Student: The target is a universal stress protein from Kribbella, with this sequence: MNYDAEERRIQLRQEKAPGTPAIVVGIDGSATSWDAFAWAAGEAVRTHGHLVAVYVMPYAEPTAILAAPYAYGAAASSRQELADEIKADAVRRAGEAGVPISFVSEYGDAIGTLTEIARTVDAHLIVVGRSAKRWHRLTGSLGHRLTCRKDAPVVVVVP

The starting minibinder is: MKVAIPLEYYPPERVDEVVAELRERYPGILSIMETASGRFLEIDLSGYDDDEAERIFDEVEAALR

In silico complex, binder last:
Amino acid sequence: MNYDAEERRIQLRQEKAPGTPAIVVGIDGSATSWDAFAWAAGEAVRTHGHLVAVYVMPYAEPTAILAAPYAYGAAASSRQELADEIKADAVRRAGEAGVPISFVSEYGDAIGTLTEIARTVDAHLIVVGRSAKRWHRLTGSLGHRLTCRKDAPVVVVVP
Amino acid sequence: MKVAIPLEYYPPERVDEVVAELRERYPGILSIMETASGRFLEIDLSGYDDDEAERIFDEVEAALR
């Protein structure tokens, strides 16, 4: 169990005003993920909702850590710098749109993390950009589990 | 799982033509929904396994382009 992620999810639930619809958006710094962010922000404006921006960082491979510990440390610092930049951009864009926003960065599987966060904030929409890697996982085994629930979120794929 | 594609990026005549053709191929899974955000094409992929769902989504997206 990732203790830091659990604490962050408790804080996330507290940041959203009660009764406010939540919209989860996955961002990775790419142009297509910022297009998805823009769409999600617009939807939050139209619905008077709360935007939850999520940046998911992949775990490092154990073999790479053992083979090059110094290089791993530098790569981890670079990922944190990118996460900080993405957060700053997301907060700025949401502020310009007048949309309340929470930002989450977590290590993990992208699909699993987005789904767990959406469940945490009772989001009805998960918004992602079109990419071969991301959309495939949204229709996979996670999608199957979501279809067993009447209140499952709709996944919006922004072209 | 339900997946949605915002339709604001495509000409309306193209959308209507594509949806009509795809509904013959995949009865009962395509809906055009109206929301505060505009029109969506909603695709109910709950009845398909992963490989089929991916193929259907790819076909729909390609046809809209």
């Amino acid at each position: 169990m990732n203790y830091d992620a659990e604490e962050r999810r408790i804080q996330l639930r507290q940041e959203k005003a009660p009764g406010t619809p939540a919209i989860v958006v996955g961002i990775d710094g790419s142009a297509t993920s910022w297009d998805a962010f823009a769409w999600a922000a617009g939807e939050a404006v139209r619905t008077h909702g709360h935007l939850v921006a999520v940046y998911v960082m992949p775990y490092a491979e154990p073999t790479a850590i053992l083979a090059a510990p110094y290089a791993y440390g530098a790569a981890a610092s670079s990922r944190q710098e990118l996460a900080d930049e993405i957060k700053a951009d997301a907060v700025r864009r949401a502020g310009e749109a007048g949309v309340p926003i929470s930002f989450v960065s977590e290590y993990g599987d992208a699909i699993g993390t987005l789904t767990e966060i959406a469940r945490t904030v009772d989001a009805h929409l998960i918004v992602v950009g079109r990419s071969a890697k991301r959309w495939h996982r949204l229709t996979g085994s996670l999608g199957h589990r979501l279809t067993c629930r009447k209140d499952a979120p709709v996944v919006v794929v922004v072209p | 799982m339900k997946v949605a594609i915002p339709l604001e990026y495509y000409p309306p005549e193209r959308v209507d033509e594509v949806v009509a053709e795809l509904r013959e191929r995949y009865p009962g899974i395509l809906s055009i929904m109206e929301t505060a955000s505009g029109r969506f094409l909603e695709i109910d992929l709950s009845g398909y396994d992963d490989d089929e769902a991916e193929r259907i989504f790819d076909e729909v997206e390609a046809a809209l382009r």

How does it sit?

Tutor: All structures and outcomes here are computed predictions, not measurements. The binder's first strand pairs with a target strand, K2 and A4 making backbone hydrogen bonds to target V155, and A4 also to V157. Binder P6 and F40 rest against target W39, and Y9 against target V158 and P159. From the binder's second helix, F57 meets target W135 and V157, while E61 forms a salt bridge with target R130. This design begins as the current lead.

Student: True or false: A4→E + S46→Y would cost some binding.

Tutor: True, binding is predicted to drop. Binder E4 keeps the backbone bonds but lies against target V154, and loop position 46 trades target T147 for C148. A charge beside a valine-rich strand may be unwelcome, though either substitution could be responsible.

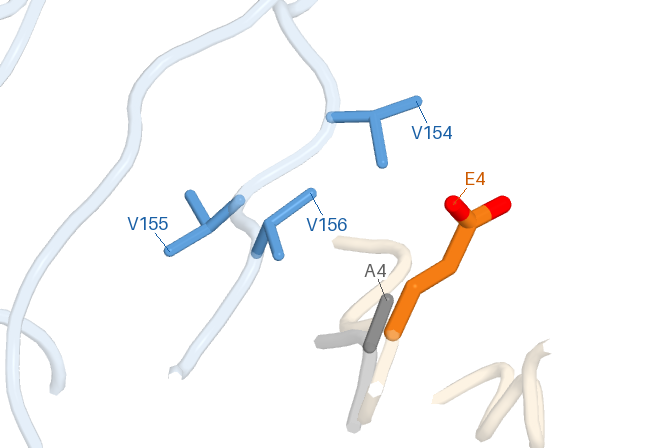
A4→E beside target V154, V155 and V156, with the old side chain gray, the new one orange and target residues blue. In every panel, a dashed line is a polar contact in that particular model; a bond that most other predictions lack is treated as absent in the text.

Student: I'm worried K2→V + A4→V might wreck binding. Should I be?

Tutor: Yes, predicted binding is far worse. Both binder positions originally pair with the target strand, and now the binder cannot be placed reliably. Branched valines might crowd that pairing, but there is no trustworthy structure to confirm it.

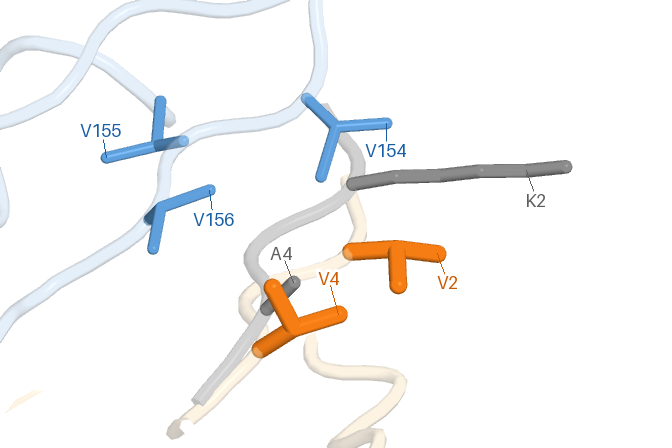
K2→V + A4→V with target V154, V155 and V156.

Student: Before I order K2→E, does it hurt binding?

Tutor: Yes, binding is expected to suffer. The backbone bond to target V155 survives, so the contacts don't explain the loss. Reversing the charge may be unfavorable here.

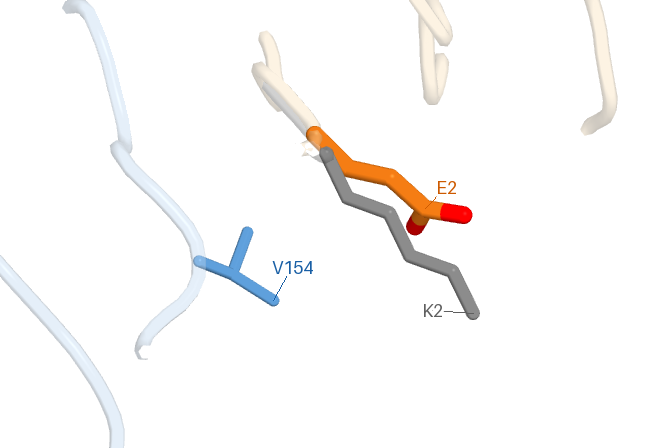
K2→E beside target V154.

Student: Is P6→Y + E8→F tolerated without loss of affinity?

Tutor: No, modelled affinity falls. In the binder's first strand, Y6 keeps target W39, exchanges V156 for V158 and adds a backbone bond to V157, while the binder shifts position. Loop residue 8 loses its glancing contact with target W39. The larger rings may not fit the original seating.

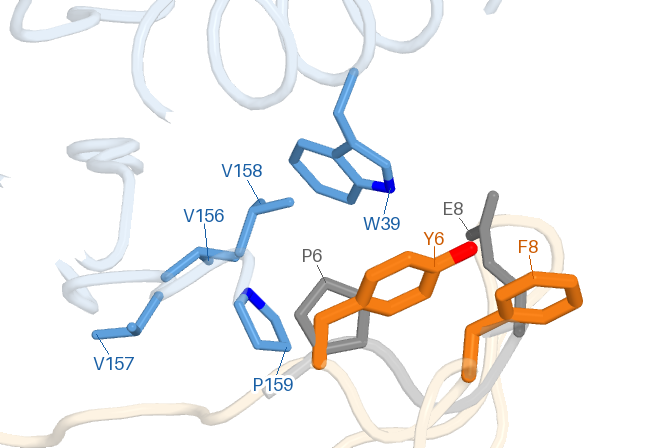
P6→Y + E8→F with target W39 and V156 through P159.

Student: True or false: Y9→R + L45→F would weaken binding.

Tutor: True, according to the prediction. Binder Y9 lay against target V158 and P159, whereas arginine offers a hydrogen bond to the P159 backbone. Binder position 45 only grazes target T139 either way. Losing the tyrosine ring is a plausible cause, though this trial doesn't isolate it.

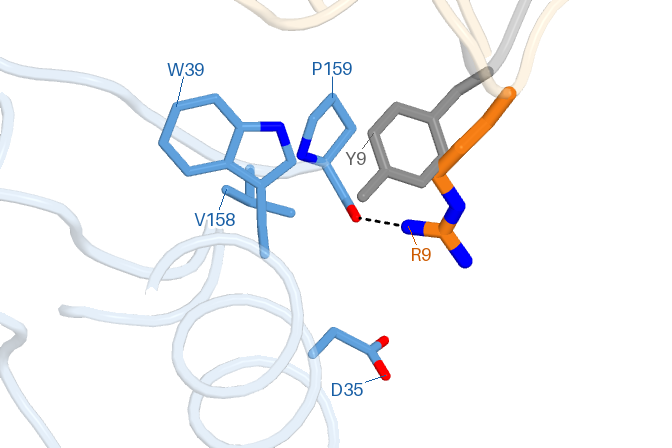
Y9→R with target D35, W39, V158 and P159.

Student: Should I worry about V3→I + S46→F?

Tutor: No, predicted binding is about the same. Binder I3 reaches from the first strand to target W135, while position 46 lets go of target T147. These changes may cancel, or both may matter little. The starting design remains the current lead.

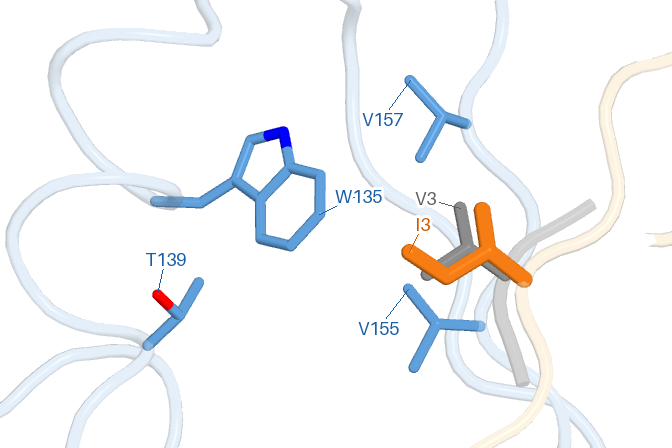
V3→I with target W135, T139, V155 and V157.

Student: Before E8→Q + P11→D goes on the order sheet, does it hurt binding?

Tutor: No, it is predicted to help, and both substitutions enter the current lead. In this binder loop, position 8 still just brushes target W39, and position 11 has no lasting target contact before or after. The contacts leave the gain unexplained.

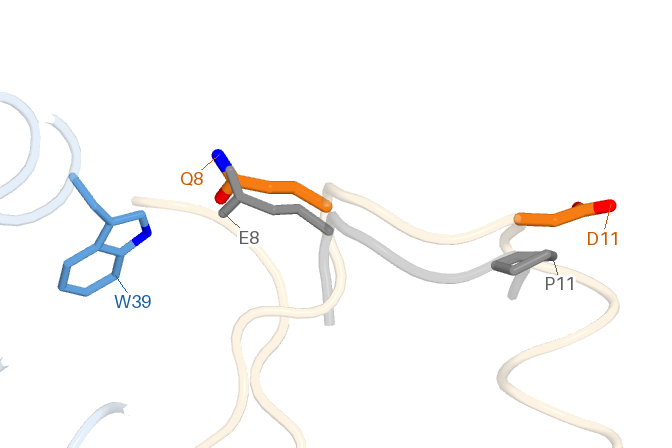
E8→Q + P11→D with target W39.

Student: Is F40→V + L45→F tolerated?

Tutor: Yes, and computed affinity even improves, so both carry forward. In the binder's third strand, the smaller V40 largely withdraws from target W39, and binder Q8 gains a hydrogen bond to that tryptophan. Loop residue 45 moves from target W135 to T139. Extra room around W39 may help, but neither substitution can take sole credit, and L45→F also appeared in an earlier losing pair.

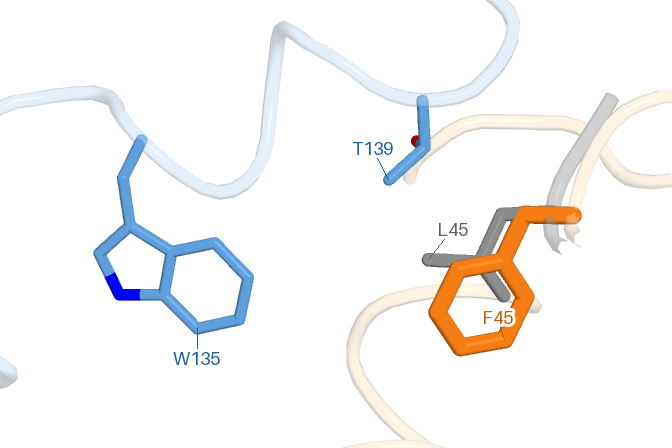
L45→F with target W135 and T139.

Student: True or false: E61→S would cost some binding.

Tutor: False, binding is predicted to hold about level. Serine gives up the binder helix's salt bridge to target R130. Surface salt bridges often contribute little because water competes for both charges, which may apply here. The current lead keeps E61.

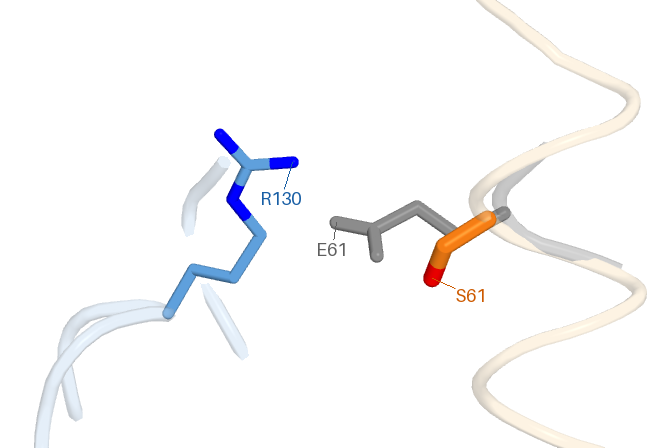
E61→S beside target R130.

Student: I'm worried about A4→T + Y9→S. Should I be?

Tutor: Yes, binding is predicted to worsen sharply, with no reliable placement of the binder. In the current lead, A4 pairs with the target strand and nestles against its V156, while Y9 covers target W39, V158 and P159. Adding a branch at one site and removing a ring at the other could each do harm.

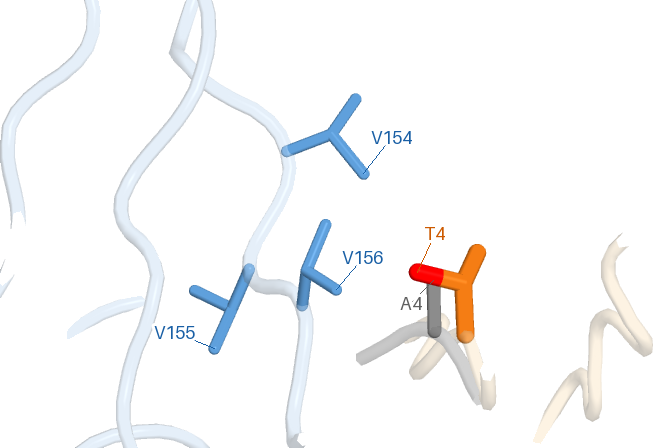
A4→T with target V154, V155 and V156.

Student: Before I order D50→A, will binding suffer?

Tutor: No, it is essentially neutral in the model. Binder D50, in the second helix, lies against target R137, and alanine loses that contact, suggesting it is dispensable. The current lead stays.

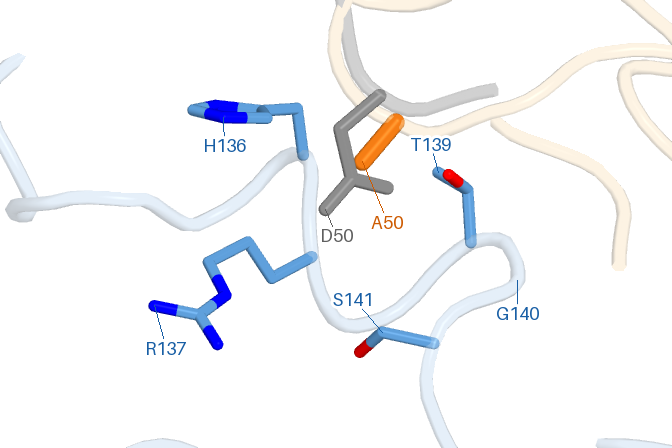
D50→A with target H136, R137 and T139 through S141.

Student: Can the binder take Q8→L + D50→S without losing affinity?

Tutor: Yes, predicted affinity is roughly unchanged. Binder L8 cannot keep the hydrogen bond to target W39, while S50 swaps target R137 for a hydrogen bond to the H136 backbone. One bond may offset the other, or neither may matter much. Neither substitution is kept.

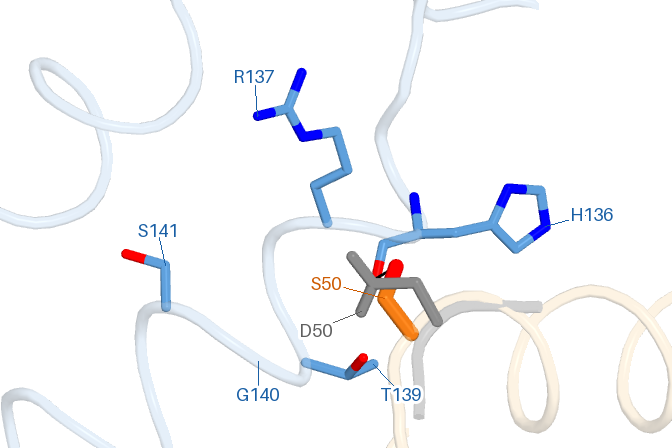
D50→S with target H136, R137 and T139 through S141.

Student: True or false: P6→M would cost binding.

Tutor: True, and the predicted loss is large. Binder P6 fits against target W39, V156 and V158, and methionine loses V156. Nearby, binder Q8 loses its bond to target W39, and Y9 loses target V158. Proline's compact, rigid ring probably both fills this spot and sets up the following loop, which would fit the tyrosine result too.

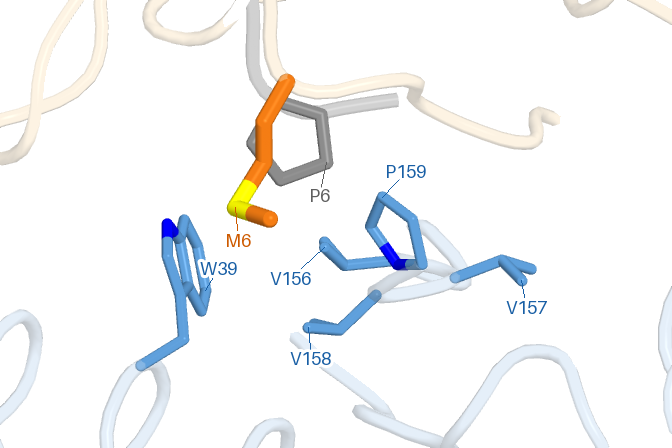
P6→M with target W39 and V156 through P159.

Student: Should I fear that A4→V + Y9→G will wreck binding?

Tutor: Yes, modelled binding is much weaker. Binder V4 keeps its backbone bonds but leans on target V154 instead of V156, and binder K2 comes unpaired from target V155. Glycine loses all of Y9's contacts, and binder Q8 releases target W39. Every substitution at 4 or 9 so far accompanies a loss, though always as part of a pair.

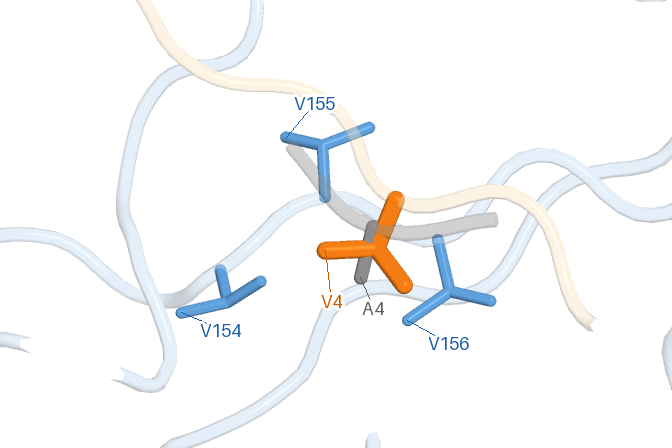
A4→V with target V154, V155 and V156.

Student: Before I put V40→L on the order sheet, does it hurt?

Tutor: No, it actually helps predicted binding, and it joins the current lead. Leucine settles against target W39, which valine hardly reached. Binder T35 gains a hydrogen bond to target E43, although A4 loses its contact with target V156. The longer aliphatic side chain seems to fit the tryptophan better.

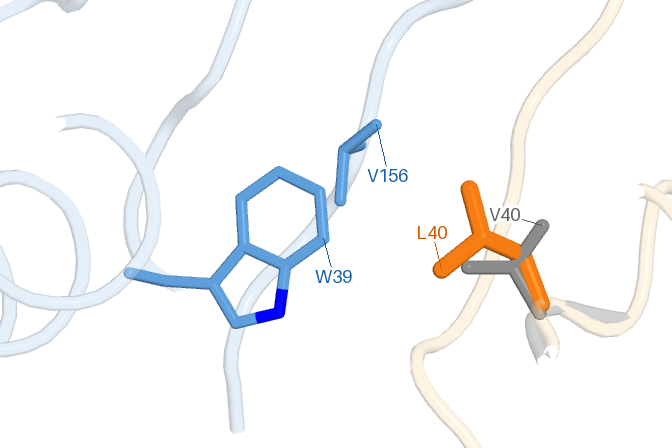
V40→L with target W39 and V156.

Student: Is Y26→F + E34→R tolerated without loss of affinity?

Tutor: No, computed affinity falls steeply. Neither binder position, 26 in a loop or 34 in the second strand, holds a target contact before or after, so the effect looks indirect. Binder R39 now forms a salt bridge with target E43 but approaches the like-charged target R46. The hydrogen bonds from binder Q8 and T35 to the target disappear. The substitutions may disturb the binder's own shape or charge balance.

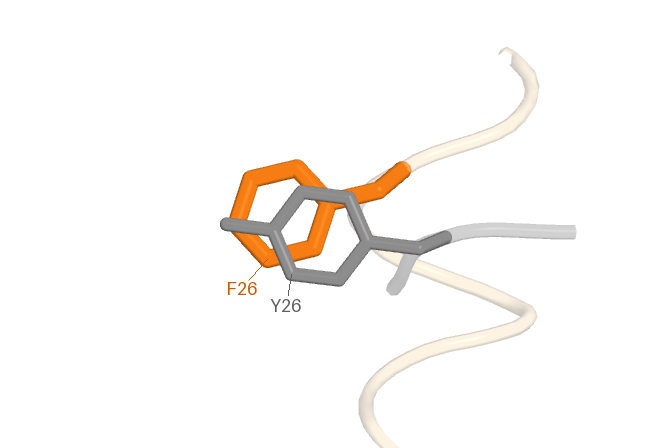
Y26→F, with no target residue close enough to draw.

Student: True or false: P6→D + F57→Y would give up some binding.

Tutor: True, a great deal in the prediction. Binder D6 hydrogen bonds to target W39 but abandons proline's nonpolar contacts, and binder Q8, Y9 and T35 lose contacts too. In the helix, Y57 keeps target W135 and V157 but loses R130. Given the methionine result, removing proline is the likelier cause, though Y57 may contribute.

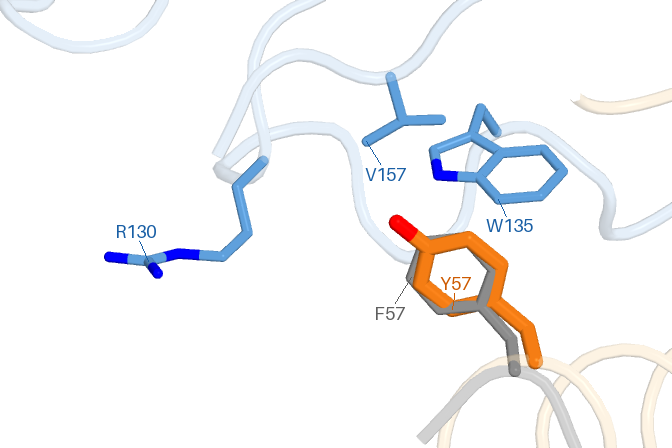
F57→Y with target R130, W135 and V157.

Student: Which design comes out best overall?

Tutor: The one carrying E8→Q + P11→D + F40→L + L45→F relative to the start. It is predicted to bind far better, with a confidently modelled interface. Its sequence is: MKVAIPLQYYDPERVDEVVAELRERYPGILSIMETASGRLLEIDFSGYDDDEAERIFDEVEAALR

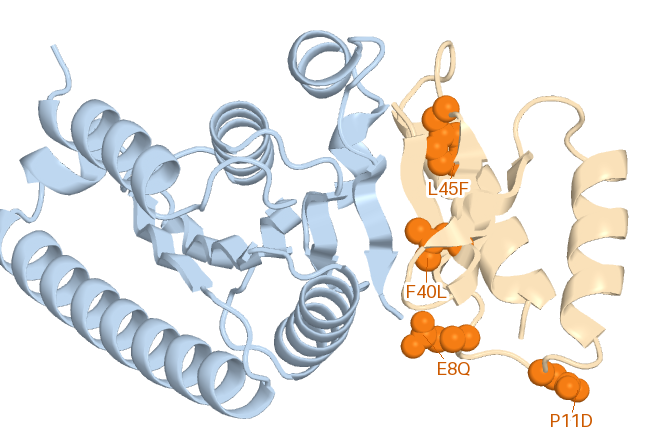
The final complex, with the target pale blue, the binder pale orange and side chains that differ from the start as orange spheres.

Student: So what does this target want from a binder?

Tutor: The predictions favor a strand that pairs with target V155 and V157 through binder positions 2 and 4, with lysine over glutamate at 2 and probably a small alanine at 4. They favor proline at 6 and, on evidence from paired substitutions, tyrosine at 9, together covering the target's nonpolar patch of W39, V156, V158 and P159. At binder position 40, leucine suits target W39 better than valine does.

Binder Q8, D11 and F45 belong to improving pairs, with their individual worth unresolved. Binder F57 supplies an aromatic contact with target W135 and V157, while the charges at binder positions 50 and 61 look optional. The predictions argue against replacing P6, enlarging A4, removing the Y9 ring or making position 2 acidic. They also disfavor Y26→F + E34→R, so positions outside the interface cannot be assumed free to change.